# Fitting a helical minibinder to MraZ

This site on the bacterial transcriptional regulator MraZ posed a mixed chemical problem. Leucine-rich helices lay beside loops bearing charged side chains and exposed backbone, so a binder had to cover greasy surface without stranding polar groups.

MraZ sequence: MFNGHYRNSINDKGRLSIPSKFRDLIGEPGCVVLGKTLHETCLTAYTPDDWERLLEKTAKLSTTKEALMYYRRHVIGSAEECQIDPQGRVLIPAHLREHAALSGKCQIVGIGERFEIWNEDAYEAYLKRMEAKEDLMAVLEGLDL

Starting minibinder, 63 residues: MMTYAEAGQKLLNEYGYSAEEILEEFEKLILDALIYGDDDDEDKLLRLFESGRQWAIDEIRKQ

Modelled complex:
Amino acid sequence: MFNGHYRNSINDKGRLSIPSKFRDLIGEPGCVVLGKTLHETCLTAYTPDDWERLLEKTAKLSTTKEALMYYRRHVIGSAEECQIDPQGRVLIPAHLREHAALSGKCQIVGIGERFEIWNEDAYEAYLKRMEAKEDLMAVLEGLDL
Amino acid sequence: MMTYAEAGQKLLNEYGYSAEEILEEFEKLILDALIYGDDDDEDKLLRLFESGRQWAIDEIRKQ
């Protein structure tokens, strides 16, 4: 299970060190699938097994609603398999770095089966936005979904 | 458990959110449940999605 918050800097060539705890969880093969995230500008990192499970589940959805097509184009269509190098770093593809505004300081956030990579300022702004909606989110969490 | 209309009215009346703000966050929750959730009933989630849109349309027309 990916958990915890880590701060690392992405270098000028686009390489970001993956925390050793996360590399241990990834194991063999040492790679992740990086893709865009549905509602935020961060990137999501999946293990290959987790990625395959997601693809299998969503391929079975019967709807062609515009939101599902957005998911397919935005999340699936952007995804790339990225190898972890011998120094424990991943080269983040340029189009994903541009999308997430990754330069300098990054937050790496474990969210259970996967982890996210955020521009540090964007992550701080997200937290403030969510604090401002705490009561809205609490009411919606009471719905039976 | 609260219906979407009950939650929406509570958020409007007690917390001062707009119908559009409420719908935006509700649709995000439905999409997350549909795409990433376990054991969710696709037909139930789609009906909730549609009912939420209808509630919001009706509330916006009152403005």

All structures and outcomes here were computed, and none was measured. A script chose the swaps, applying each set to the best design so far. Residues belong to the binder unless labelled as the target's.

## 1. Y4E/L11K/E42F

Y4 grazed target L143, and L11 rested against target L136, V139 and L140. E42 touched target L61 and hydrogen-bonded to target S62 and the backbone of target S62 and T63.

For predicted binding, these swaps were very harmful, and they were dropped. No reliable bound arrangement emerged. Placing a charge among hydrocarbons or removing the loop hydrogen bonds could each have been responsible.

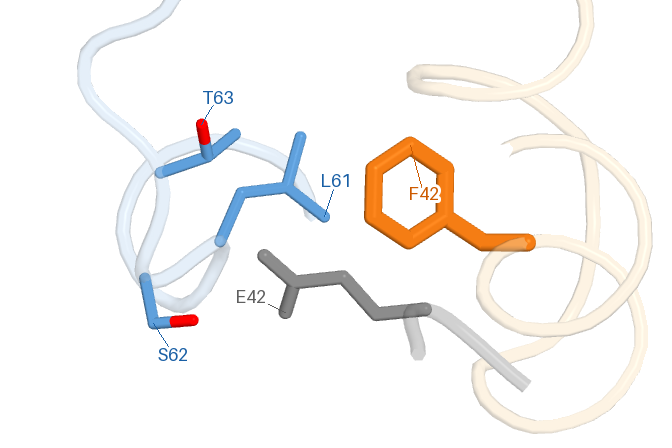
E42F is overlaid on the starting pose near target L61, S62 and T63, with the old side chain gray, the new one orange and target residues blue. Each close-up shows one of several predicted models, with close polar atoms joined by dashes; a bond that most other predictions lack is treated as absent in the text.

## 2. K44R

K44, in the third helix, formed a salt bridge with target D144. The binder was changed by K44R, and what followed for modelled binding was no net effect.

R44 instead lay against target L145 and hydrogen-bonded to its backbone. One polar contact had apparently replaced another of similar worth, and the starting design stayed.

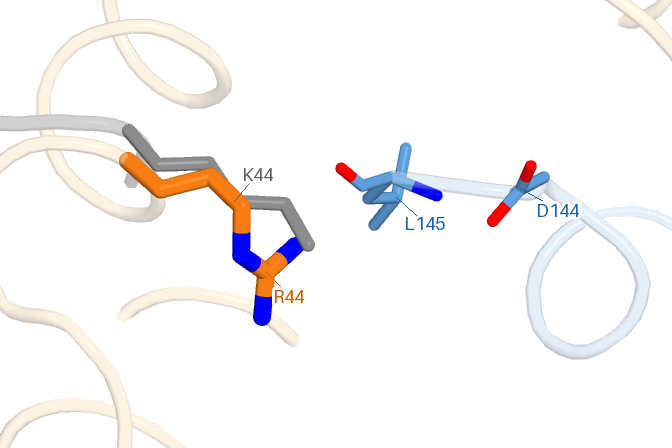
K44R is shown beside target D144 and L145.

## 3. L11G/I30F

In the first helix, L11 covered target L136, V139 and L140, while I30 in the second met target L145. What L11G/I30F did to predicted binding was leave it about as it was.

G11 scarcely reached target L136, and F30 found no lasting partner. Y4, however, settled against target L143 and L145, perhaps compensating. Leucine at 11 seemed dispensable in this setting, but neither swap was kept.

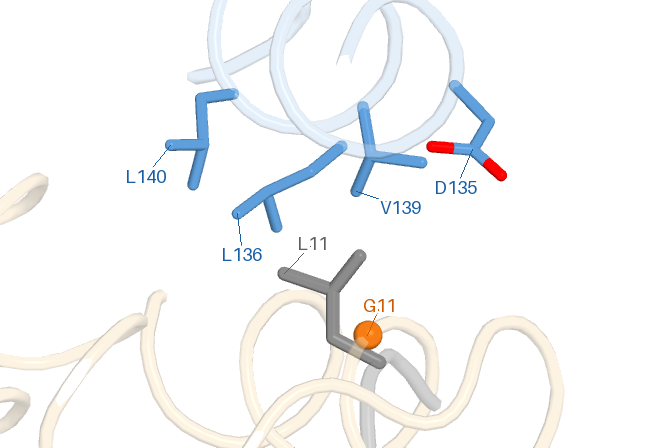
L11G is shown with target D135, L136, V139 and L140.

## 4. D32L/L34F

In the second helix, D32 hydrogen-bonded to target H39, and the backbone of L34 to target K57. This variant's engagement with the target was predicted to fade sharply.

The binder could not be placed with confidence, and the pair was discarded. A leucine side chain cannot replace aspartate's hydrogen bond, though crowding by the new ring may also have mattered.

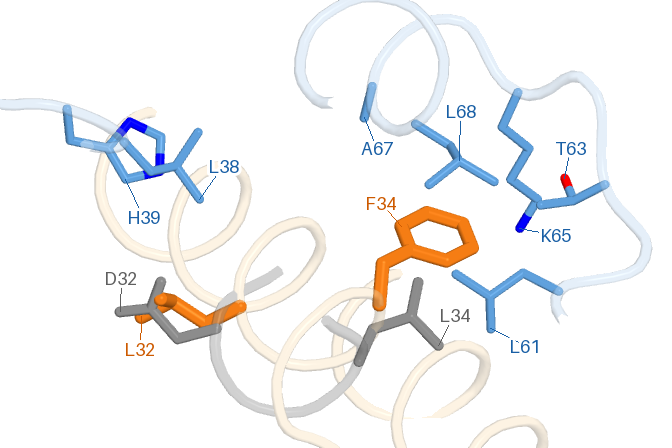
D32L and L34F appear among target L38, H39, L61, T63, K65, A67 and L68.

## 5. L31I/D32S

L31 leaned on target A67, next to the bond between D32 and target H39. When L31I/D32S was introduced into the best design so far, computed binding declined.

The pose became uncertain, and the swaps were dropped. Serine may have been too short to reach the histidine, or isoleucine's branching may have fitted the helix poorly.

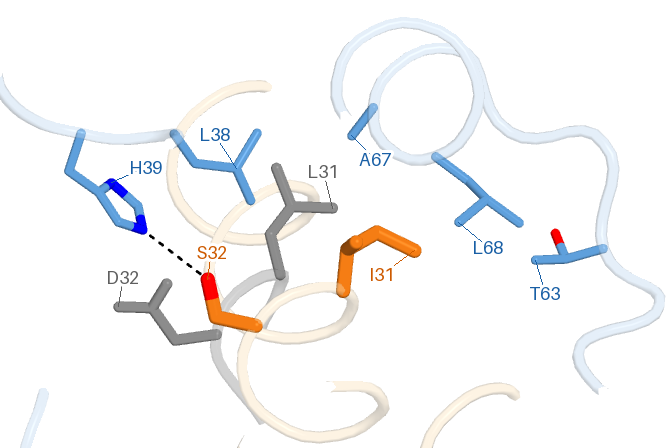
L31I and D32S are shown near target L38, H39, T63, A67 and L68.

## 6. L46E

L46, in the third helix, lay against two polar target residues, T63 and K65. With L46E on the binder, predicted binding was up against the best design so far.

E46 hydrogen-bonded to target T63 and formed a salt bridge with target K65 while still lying along it. Glutamate probably suited this loop because it offered a charged partner where leucine offered only hydrocarbon. The swap was carried forward.

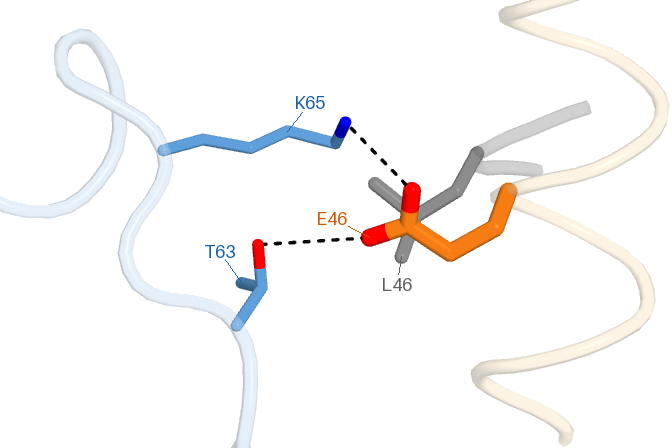
L46E is shown beside target T63 and K65.

## 7. I30V/D32N/K44M

I30 and K44 now only brushed target L145, while D32 retained its bond to target H39. For modelled binding, the three swaps were severely damaging.

No dependable complex emerged, and none was kept. Asparagine resembles aspartate but lacks its charge, so the histidine may have preferred a carboxylate. D32 was never changed alone, which left that reading tentative.

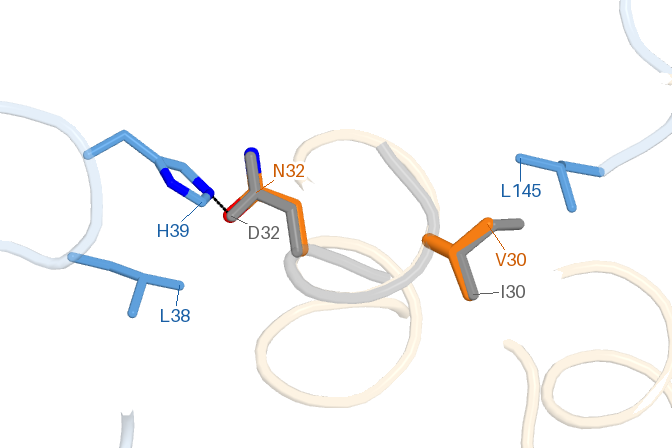
D32N and I30V appear with target L38, H39 and L145.

## 8. Y4F/E25F/Y36V

Y4 touched target L143, E25 paired with target K133 and touched target L136, and Y36 covered target L38 and L54. The binder was changed at all three, and what followed was a large predicted impairment.

The variant had no trustworthy pose and was set aside. Likely costs included the salt bridge at 25 and the reach of the ring at 36, but these could not be separated.

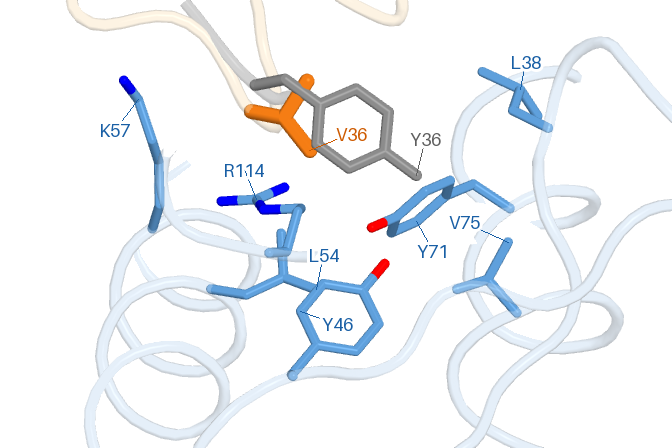
Y36V is shown among target L38, Y46, L54, K57, Y71, V75 and R114.

## 9. K28L/E42I

K28 rested on target H39, close to the like charge of target K133. E42 still hydrogen-bonded to the target's S62–T63 loop. What K28L/E42I did to computed binding was weaken it greatly.

Placement became unreliable, and the pair was rejected. Any relief of repulsion was apparently outweighed. As in variant 1, a hydrophobic side chain at 42 could not supply the loop's hydrogen bonds, a plausible shared cause.

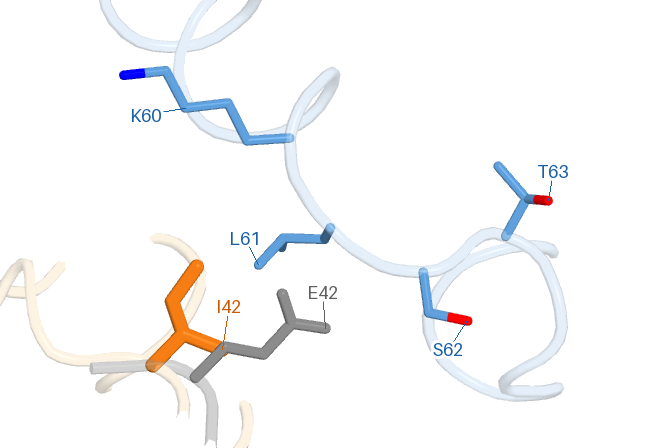
E42I is shown beside target K60, L61, S62 and T63.

## 10. Y17G

From the loop after the first helix, Y17 lay against target K133, D135 and L136 and hydrogen-bonded to that aspartate. The Y17G variant's engagement was expected to fade steeply.

No convincing pose remained, so tyrosine stayed. Glycine removed both ring and hydroxyl, and may also have loosened the loop.

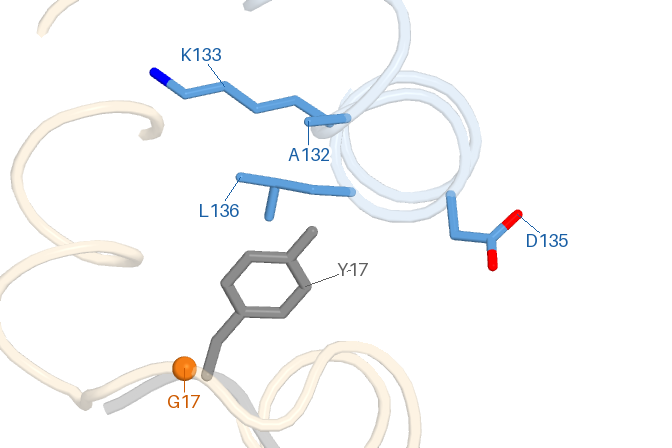
Y17G is shown with target A132, K133, D135 and L136.

## 11. Y17F

This swap preserved the ring and removed only the hydroxyl, tyrosine's means of bonding to target D135. When Y17F was introduced, predicted binding declined.

The pose was again uncertain, and tyrosine was retained. The loss was milder than with glycine, suggesting that ring and hydroxyl both contributed.

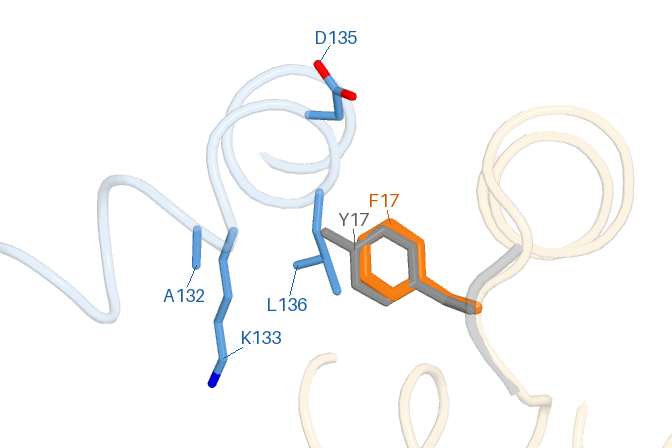
Y17F appears beside target A132, K133, D135 and L136.

## 12. M1R/L48R

At the end of the target chain, the binder's M1 touched target D144, and L48 in the third helix touched target L145. With M1R/L48R on the binder, modelled binding went up, and both swaps were kept.

R1 lay against target L143 and D144, hydrogen-bonding to the former's backbone. R48 formed a salt bridge with target D144, and both touched target L145 and bonded to its backbone. Arginine's long stem and positive tip plausibly suited this greasy, acidic tail, though neither swap was tested alone.

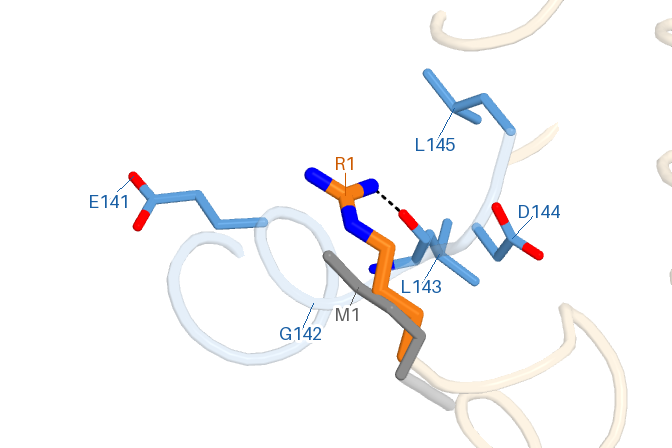
M1R is shown near target E141, G142, L143, D144 and L145.

## 13. Y4M/Q54E

Y4 now covered target L143 and L145, whereas Q54, in the third helix, had no regular partner. For predicted binding, Y4M/Q54E was harmful, and it was dropped.

M4 reached only target L143, and E54 made no lasting contact. M2 also lost its hold on target V139 and G142. Thinner packing or the added charge may have contributed, but the contacts did not settle which.

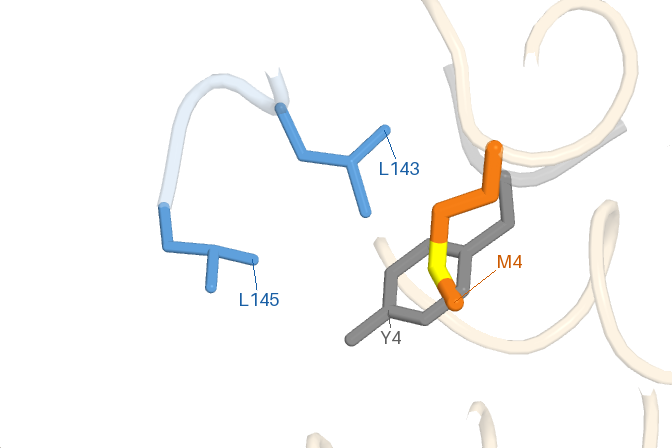
Y4M is shown beside target L143 and L145.

## 14. Y4M/K44E/F49D

Y4 lay against target L143 and L145, while K44 and F49 in the third helix had no persistent target contacts. The binder was changed at these positions, and what followed for computed binding was enhancement. All three swaps were carried forward.

M4 touched target L143, E44 remained unpartnered, and D49 gained a salt bridge with target K65. Because Y4M also appeared in variant 13, the difference lay with its companions. The new bridge was an appealing explanation, although K44E could have contributed.

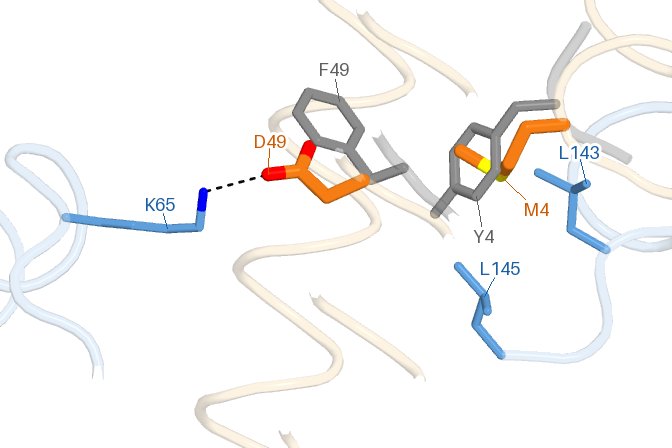
Y4M and F49D appear with target K65, L143 and L145.

## 15. I35V/D40I

Near the end of the second helix, I35 nestled against target T58, L68 and Y71. D40, in the following loop, skimmed target K57. What I35V/D40I did to predicted binding was strengthen it, and both were kept.

V35 met target L38 and Y71, while I40 had no stable contact. The backbones of V35 and Y36 bonded to target K57, and Y36 gained contact with target L38 and a hydrogen bond to target Y46. E46 lost its bond to target T63. The smaller valine may have let the helix seat better, though an effect of I40 on the loop remained possible.

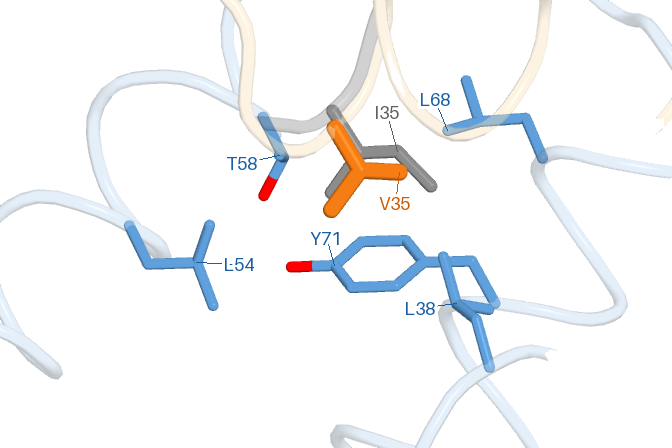
I35V is shown among target L38, L54, T58, L68 and Y71.

## 16. M4F

M4, early in the first helix, rested on target L143. The M4F variant's engagement was predicted to fade, so methionine stayed.

F4 reached both target L143 and L145, but hydrogen bonds from the Y36 backbone to target K57 and from R48 to the backbone of target L143 disappeared. The rigid ring may have shifted the binder, gaining local contact at a cost elsewhere.

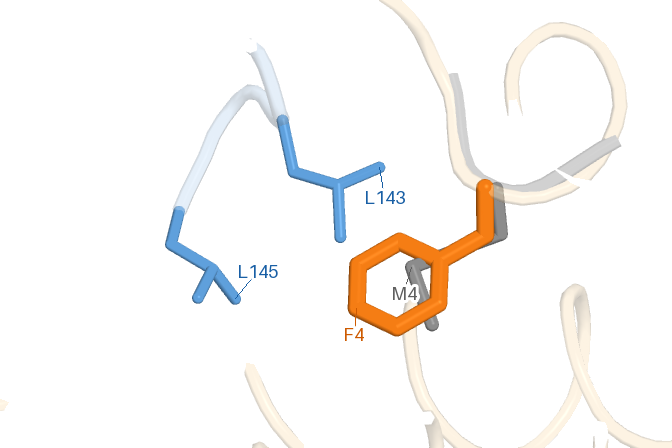
M4F is shown beside target L143 and L145.

## 17. M4I/Y15K

M4 touched target L143, and Y15, farther along the same helix, covered target D135 and V139. When M4I/Y15K was introduced, modelled binding declined, and neither swap was kept.

I4 only grazed target L140 and L143. K15 hardly reached target D135 and formed no salt bridge, so both positions seemed to surrender packing for little return.

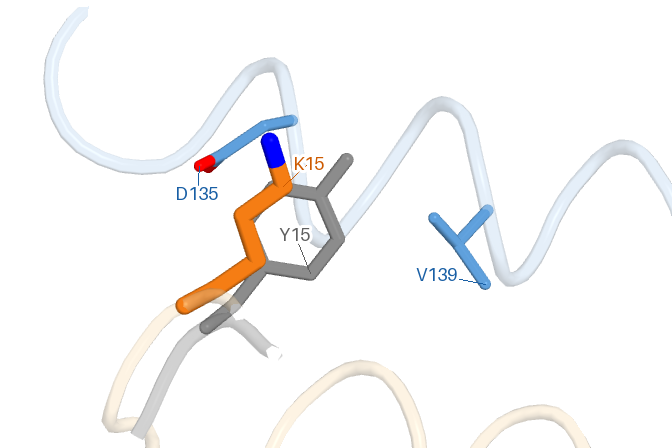
Y15K is shown near target D135 and V139.

## What the predictions favored

Variant 15 was the best design overall, predicted to bind far better than the start. It carried M1R/Y4M/I35V/D40I/K44E/L46E/L48R/F49D.

Final sequence: RMTMAEAGQKLLNEYGYSAEEILEEFEKLILDALVYGDDIDEDELERRDESGRQWAIDEIRKQ

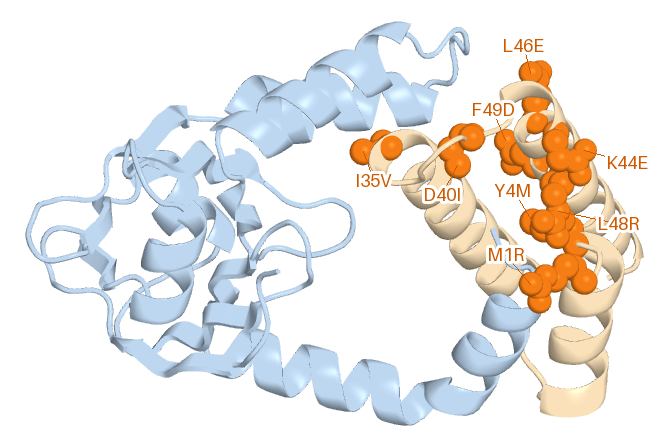
The final complex shows the target in pale blue and the binder in pale orange, with side chains that differ from the start as orange spheres.

The predictions favored hydrophobic packing bordered by well-matched polar groups. M4, A7, L11, Y15, F26 and L29 covered the greasy stretch from target L136 to L145, while V35 and Y36 met the patch around target L38, L54 and Y71.

Single swaps gave the clearest preferences: tyrosine at 17 beside target D135, methionine over phenylalanine at 4, and glutamate over leucine at 46 near target K65, although D49 held that salt bridge in the final model. Combined swaps more tentatively supported carboxylates at 25, 32, 42 and 49, arginines at 1 and 48 by the target's tail, valine at 35, and tyrosines at 15 and 36.

The predictions argued against trimming Y17, and against variants that took away the acidic partners of target H39 or the target's S62–T63 loop. Added hydrophobic bulk was no dependable substitute for those hydrogen bonds.